The surface this nanobody covers on the archaeal large ribosomal subunit protein eL33 is mostly strands and neighbouring loops, where hydrophobic side chains sit among charged and polar ones.

Target: MVYAMRAVIVSFRRSGNNQYERYALIRIDGVEDYKSAHKYIGRKVIWIHPRTRTRIHGKIIRVHGKNGIVLASFRRGLPGQALGTSVELR

Starting nanobody: QVQLVESGGGSVQAGGSLRLSCVASGDTFWINGLGWFRQAPGKEREGVAALARILGKTYYADSVKGRFTVSLDNAKNTVYLQMNSLKPEDTALYYCAASLRYYGRGLRPSHYDYWGQGTQVTVSA

Both the structures and the outcomes here are computed, not measured, and real binding may differ. Residues are numbered sequentially along each chain, without an antibody numbering scheme.

All three of the nanobody's binding loops, CDR1, CDR2 and CDR3, touch the target. Every replacement is in the nanobody, and each variant is built from and compared with the incumbent, the best design so far.

## Variant 1

Q: If I change phenylalanine 29 to threonine, isoleucine 54 to valine and arginine 101 to asparagine, does predicted binding go down?

A: Yes, it drops. In the incumbent, Phe29 (CDR1) rests on target Ala4 and Arg6, Ile54 (CDR2) covers the patch around target Val8, and Arg101 (CDR3) hydrogen-bonds to the target's Leu83 backbone. The variant has no reliable pose, perhaps because all three loops lose reach.

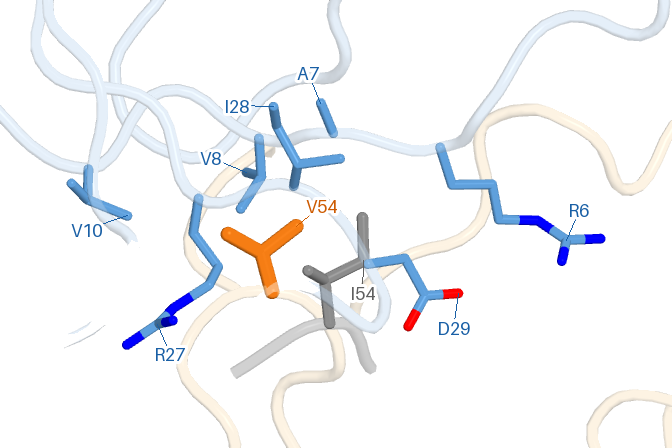
Isoleucine 54 to valine on the earlier design's pose, with the old side chain gray, the new one orange, and target residues including Arg6, Val8 and Asp29 blue. The close-ups each come from a single predicted structure, whose polar contacts are dashed; the text counts only contacts that most of the models share.

## Variant 2

Q: Is predicted binding enhanced by changing phenylalanine 29 to valine and tyrosine 102 to tryptophan?

A: No, diminished. The incumbent's Tyr102 lies against target Gly84, and their backbones share a hydrogen bond. Tryptophan could keep that bond in principle, but the variant cannot be placed with confidence, so either replacement may be responsible.

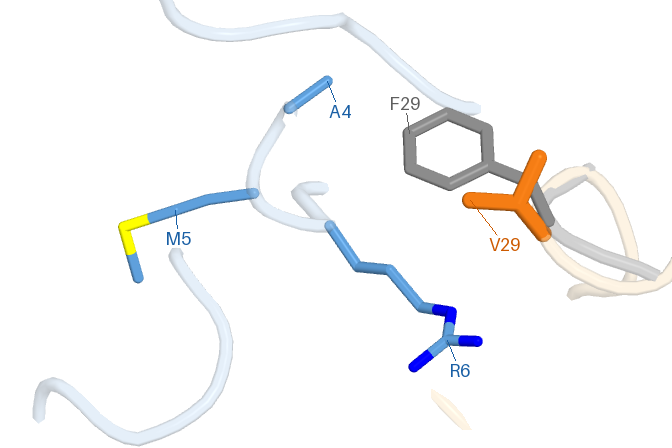
Phenylalanine 29 to valine on the earlier pose, beside target Ala4, Met5 and Arg6.

## Variant 3

Q: Is modelled binding gained or reduced with phenylalanine 29 to arginine, arginine 101 to tyrosine and tyrosine 102 to glycine?

A: Reduced. No dependable complex emerges. Arginine at 29 would bring positive charge near target Arg6, while glycine may loosen the stretch of CDR3 that pairs with target Gly84.

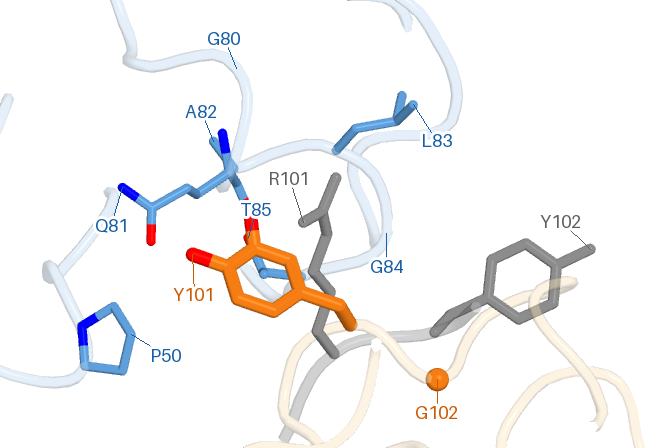
Arginine 101 to tyrosine and tyrosine 102 to glycine, with target Gln81, Leu83 and Gly84.

## Variant 4

Q: Gain, loss or neutral: what is the prediction for phenylalanine 29 to arginine with asparagine 32 to proline?

A: Loss. The incumbent's Asn32 in CDR1 hydrogen-bonds to target Ser86. Proline lacks a polar side chain and constrains the backbone, a plausible cost, though the new contacts are uncertain and Arg29 may contribute.

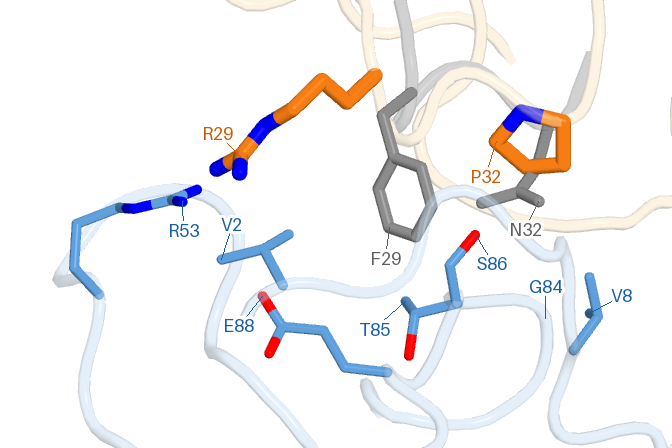
Phenylalanine 29 to arginine and asparagine 32 to proline, with target Val8, Ser86 and Glu88.

## Variant 5

Q: If I change arginine 53 to tyrosine and leucine 55 to phenylalanine, is binding expected to fall?

A: Yes, it falls. In CDR2, the nanobody's Arg53 touches target Arg6 despite their like charges, and Leu55 meets target Val10 and Arg27. Removing the repulsion sounds helpful, but the variant has no settled pose to explain the result.

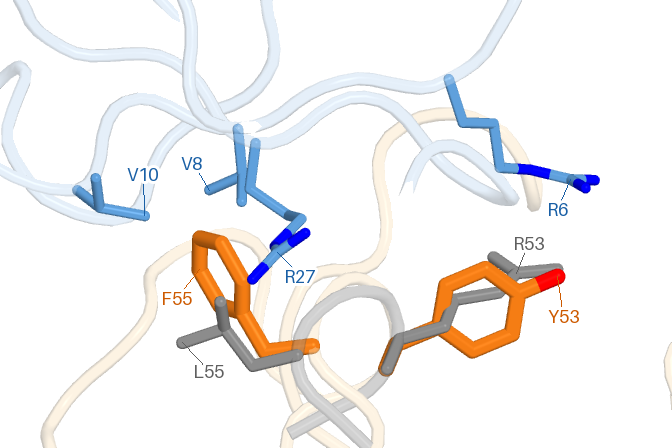
Arginine 53 to tyrosine and leucine 55 to phenylalanine on the earlier pose, with target Arg6, Val10 and Arg27.

## Variant 6

Q: Do phenylalanine 29 to serine, arginine 53 to serine and tyrosine 102 to arginine enhance computed binding?

A: No, they diminish it. The rings that lay against target Arg6 and Gly84 are gone, and the nanobody's placement becomes doubtful. Lost packing may outweigh any relief of repulsion at position 53.

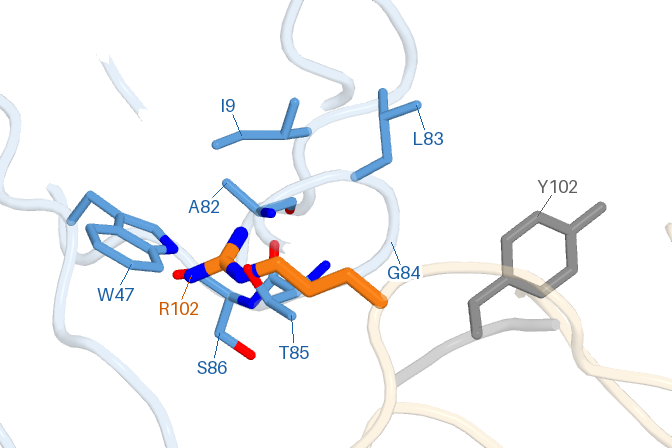
Tyrosine 102 to arginine on the earlier pose, near target Leu83, Gly84 and Thr85.

## Variant 7

Q: Is predicted binding gained or reduced with leucine 55 to methionine, leucine 100 to tyrosine and arginine 101 to histidine?

A: Reduced. The incumbent's Leu100 touches target Pro50, while Arg101 stretches along target Gln81, Leu83, Gly84 and Thr85. Histidine may be too short to do the same, but there is no trustworthy pose to check.

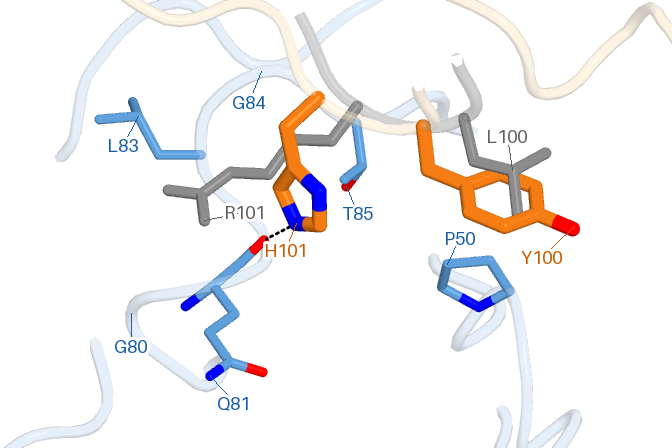
Leucine 100 to tyrosine and arginine 101 to histidine, with target Pro50, Gln81 and Leu83.

## Variant 8

Q: Is tryptophan 30 to asparagine with arginine 53 to aspartate a predicted gain, a loss or neutral?

A: A loss. Trp30 in CDR1 covers the target's Ile48, Arg53 and Ser86, a patch that small, polar asparagine probably cannot fill. Aspartate could attract target Arg6, yet no convincing arrangement results.

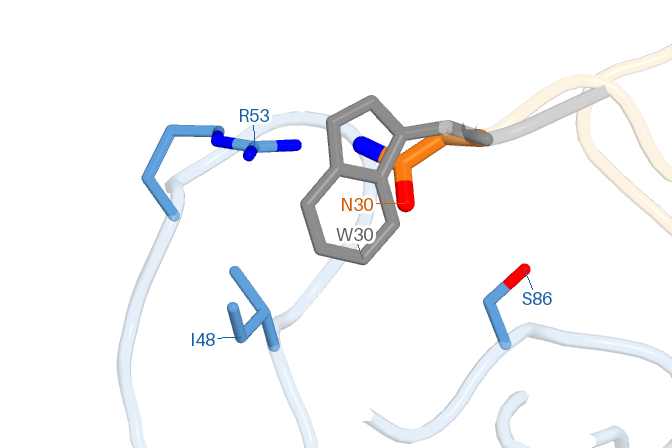
Tryptophan 30 to asparagine on the earlier pose, with target Ile48, Arg53 and Ser86.

## Variant 9

Q: If I change phenylalanine 29 to leucine, glycine 33 to serine and arginine 101 to tyrosine, does modelled binding go down?

A: Yes, it drops. The nanobody's Gly33 has no lasting target contact, so suspicion falls more naturally on the loss of Phe29 and Arg101. With the pose unresolved, an effect of serine on loop shape remains possible.

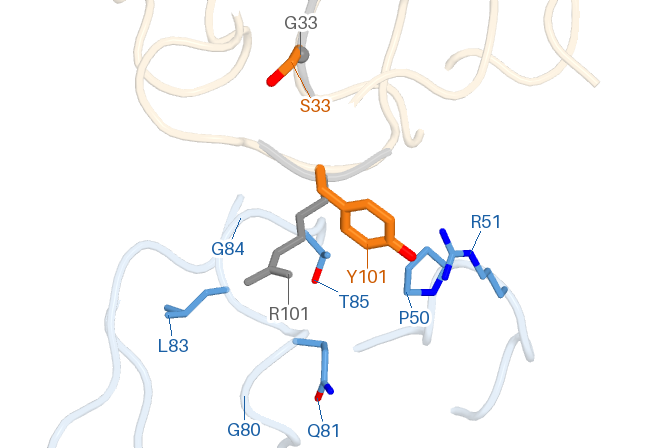
Glycine 33 to serine and arginine 101 to tyrosine on the earlier pose, with target Pro50, Gln81 and Gly84.

## Variant 10

Q: Is expected binding enhanced by phenylalanine 29 to glutamine, tryptophan 30 to glutamate and leucine 55 to phenylalanine?

A: No, diminished. Neighbouring CDR1 aromatics turn polar, which probably costs packing around target Arg6 and Ile48. The complex is too uncertain to judge the nanobody's Phe55 separately, and the starting design remains the incumbent.

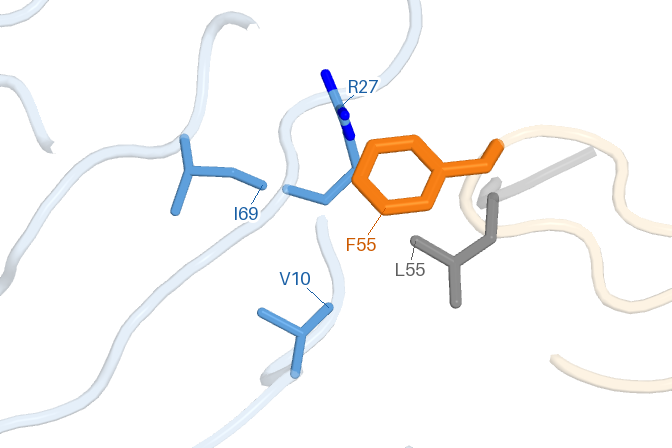
Leucine 55 to phenylalanine on the earlier pose, with target Val10, Arg27 and Ile69.

## Variant 11

Q: Is predicted binding gained or reduced with tryptophan 30 to phenylalanine, isoleucine 54 to serine and glycine 104 to proline?

A: Gained, by a wide margin. Where Ile54 only packed, Ser54 hydrogen-bonds to target Arg6 and Asp29 while still touching Val8, suggesting that a small hydroxyl suits this charged patch. Phe30 keeps contact with target Ile48 and Arg53, trading Ser86 for Pro50.

The nanobody's Phe29 also gains backbone hydrogen bonds to target Arg6 and Ser86. Pro104 makes no stable contact, though it might stiffen CDR3. The credit cannot be divided, and all three replacements pass into the new incumbent.

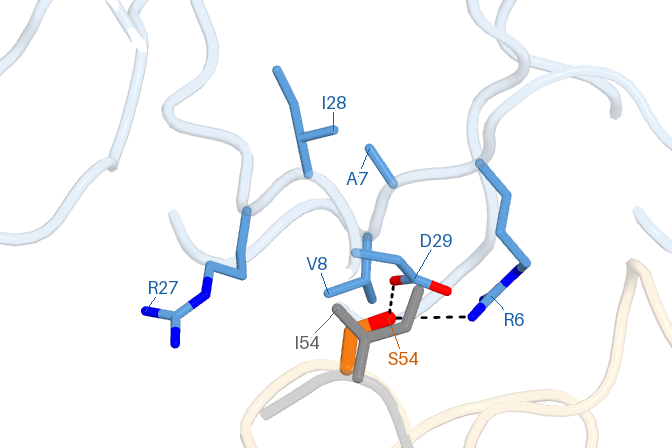
Isoleucine 54 to serine, with target Arg6, Val8, Arg27 and Asp29.

## Variant 12

Q: Gain, loss or neutral: what is computed for asparagine 32 to glutamine, leucine 55 to phenylalanine and arginine 101 to tyrosine?

A: A large loss. Gln32 keeps the incumbent's hydrogen bonds to target Arg6 and Ser86 but loses one to the Gly84 backbone. Tyr101 gives up the target's Leu83 backbone for Pro50 and Gln81, and Phe55 trades target Arg27 for Gly84.

The nanobody also shifts, breaking the bonds from its Phe29 backbone to target Ser86 and from its Ser54 to target Asp29. The lost bonds to the target's backbone may have held it in register.

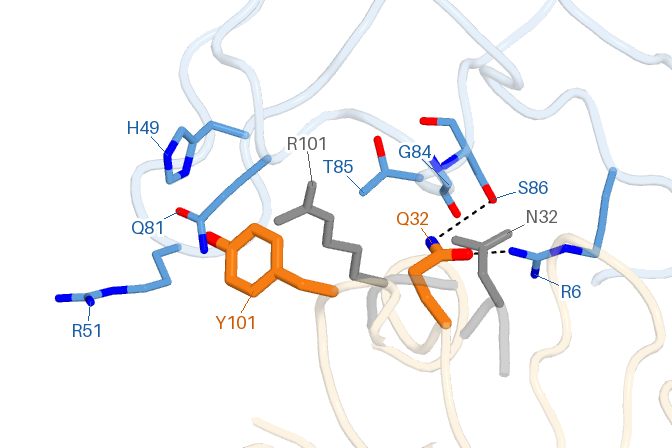
Asparagine 32 to glutamine and arginine 101 to tyrosine, with target Arg6, Gln81 and Ser86.

## Variant 13

Q: If I change phenylalanine 29 to leucine and isoleucine 31 to methionine, does predicted binding fall?

A: Yes, steeply. The incumbent's Phe29 nestles among target Arg6, Ser86, Val87 and Glu88, whereas Ile31 only grazes the surface. Losing the ring is the likelier cause, although the variant yields no credible pose and neither replacement is tested alone.

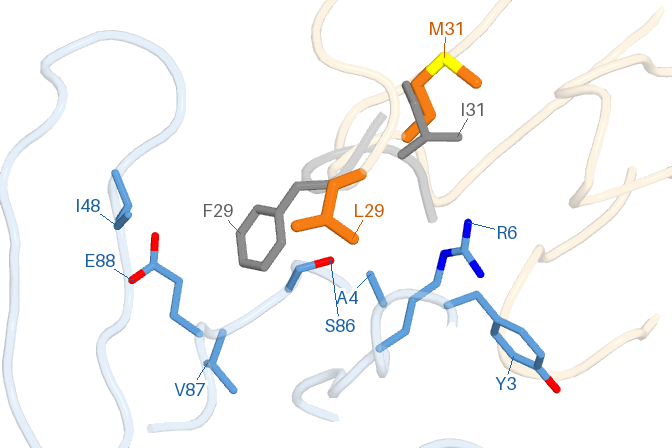
Phenylalanine 29 to leucine and isoleucine 31 to methionine, with target Arg6, Ser86 and Glu88.

## Variant 14

Q: Is modelled binding enhanced by serine 54 to asparagine and aspartate 113 to alanine?

A: No, diminished. Asn54 keeps the hydrogen bond to target Asp29 but loses the one to Arg6, along with packing on Val8, which the nanobody's Leu55 now touches. Position 113 in CDR3 has no consistent contact either way, so a poorer fit at 54 is the simpler reading.

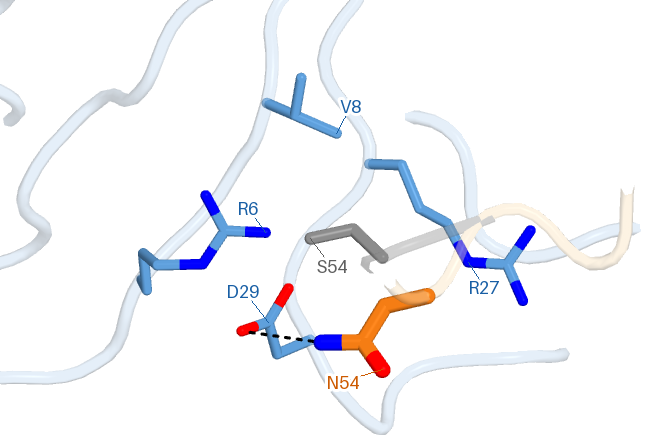
Serine 54 to asparagine, with target Arg6, Val8, Arg27 and Asp29.

## Variant 15

Q: Is computed binding gained or reduced with asparagine 32 to glutamine and arginine 101 to phenylalanine?

A: Greatly reduced. Gln32 touches target Thr85 but makes none of asparagine's hydrogen bonds. Phe101, whose ring cannot donate one to the target's Leu83 backbone, moves to Pro50, Arg51 and Gln81. The nanobody shifts and loses the same Phe29 and Ser54 bonds as in variant 12, suggesting that position 32, 101 or both help set the pose.

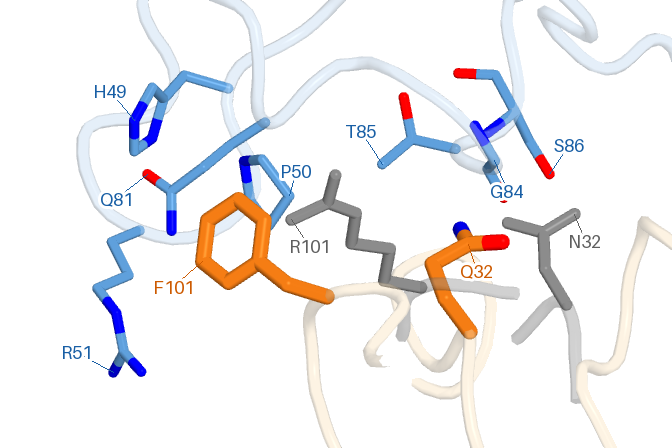
Asparagine 32 to glutamine and arginine 101 to phenylalanine, with target Pro50, Gln81 and Thr85.

## Variant 16

Q: Is glycine 33 to asparagine with leucine 55 to phenylalanine a predicted gain, a loss or neutral?

A: A gain, and both replacements join the incumbent. Phe55 lies against target Val10 and Arg27 as leucine did, while Asn33 has no persistent contact. Elsewhere, the Ser54 backbone gains a hydrogen bond to target Arg27, Arg101 gains one to the target's Gln81 backbone, and Leu100 eases off target Pro50.

The loops may be seated better, but the contacts do not reveal which replacement helps. Phe55 also appeared in losing variants, so its value may depend on its company.

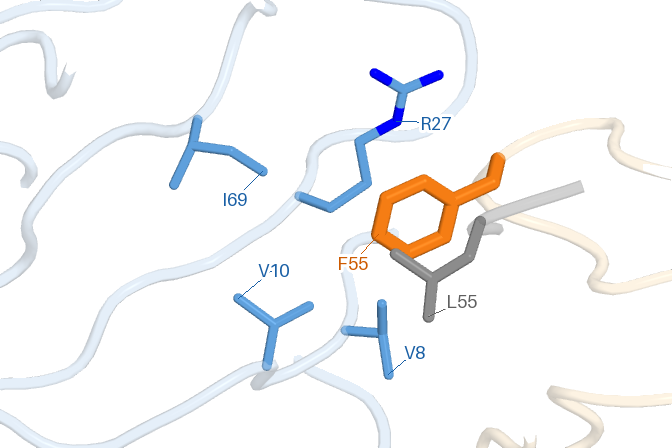
Leucine 55 to phenylalanine, with target Val8, Val10, Arg27 and Ile69.

## Variant 17

Q: If I change serine 54 to tryptophan, leucine 100 to isoleucine and tyrosine 102 to arginine, does expected binding go down?

A: Yes, sharply. Tryptophan is probably too bulky for serine's niche between target Arg6 and Asp29. The incumbent's Leu100 only brushes the target, but losing Tyr102 from target Gly84 could also matter. The model finds no firm placement to tell these apart.

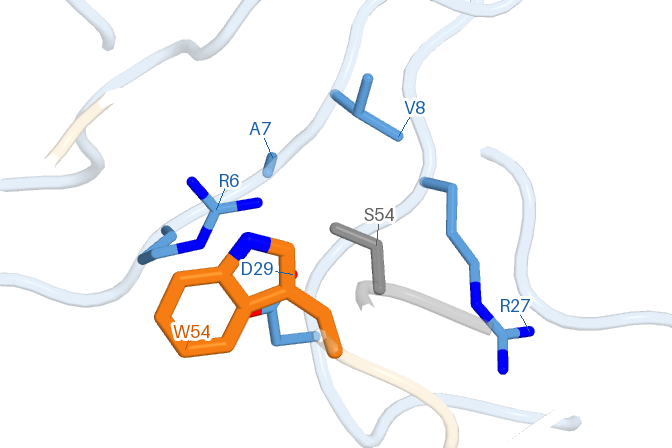
Serine 54 to tryptophan on the earlier pose, with target Arg6, Val8 and Asp29.

## What this target wants

The best design is variant 16, which is predicted to bind far better than the start and has a confidently modelled interface. It carries tryptophan 30 to phenylalanine, glycine 33 to asparagine, isoleucine 54 to serine, leucine 55 to phenylalanine and glycine 104 to proline.

Final nanobody: QVQLVESGGGSVQAGGSLRLSCVASGDTFFINNLGWFRQAPGKEREGVAALARSFGKTYYADSVKGRFTVSLDNAKNTVYLQMNSLKPEDTALYYCAASLRYYPRGLRPSHYDYWGQGTQVTVSA

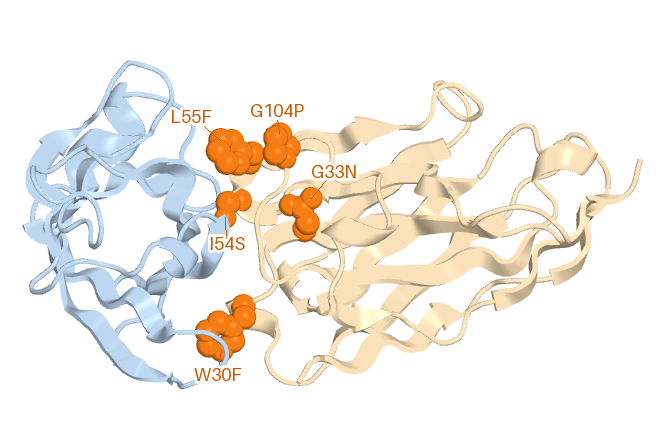
The final complex, with the target pale blue, the nanobody pale orange and side chains that differ from the start as orange spheres.

In CDR1, the predictions favor aromatic packing beside short-range polar contacts. Phe29 lies between target Arg6 and the Ser86 to Glu88 strand, Phe30 covers target Ile48, Pro50 and Arg53, and Asn32 hydrogen-bonds to target Arg6 and Ser86. The nanobody's Asp27 adds a salt bridge to target Arg53.

In CDR2, they favor a small polar serine at 54, bridging target Arg6 and Asp29, and a hydrophobic side chain at 55 over target Val10 and Arg27. In CDR3, they favor bonds to the target's backbone, with Arg101 reaching Gln81 and Leu83 and Tyr102 pairing with Gly84. The nanobody's Asn33 and Pro104 may help indirectly or simply be passengers.

The predictions argue against removing the ring at 29 or 102, making 30 polar, lengthening 32, enlarging 54 or replacing arginine at 101. Because every variant combines replacements, these preferences are inferred from patterns, and none is established for a single position alone.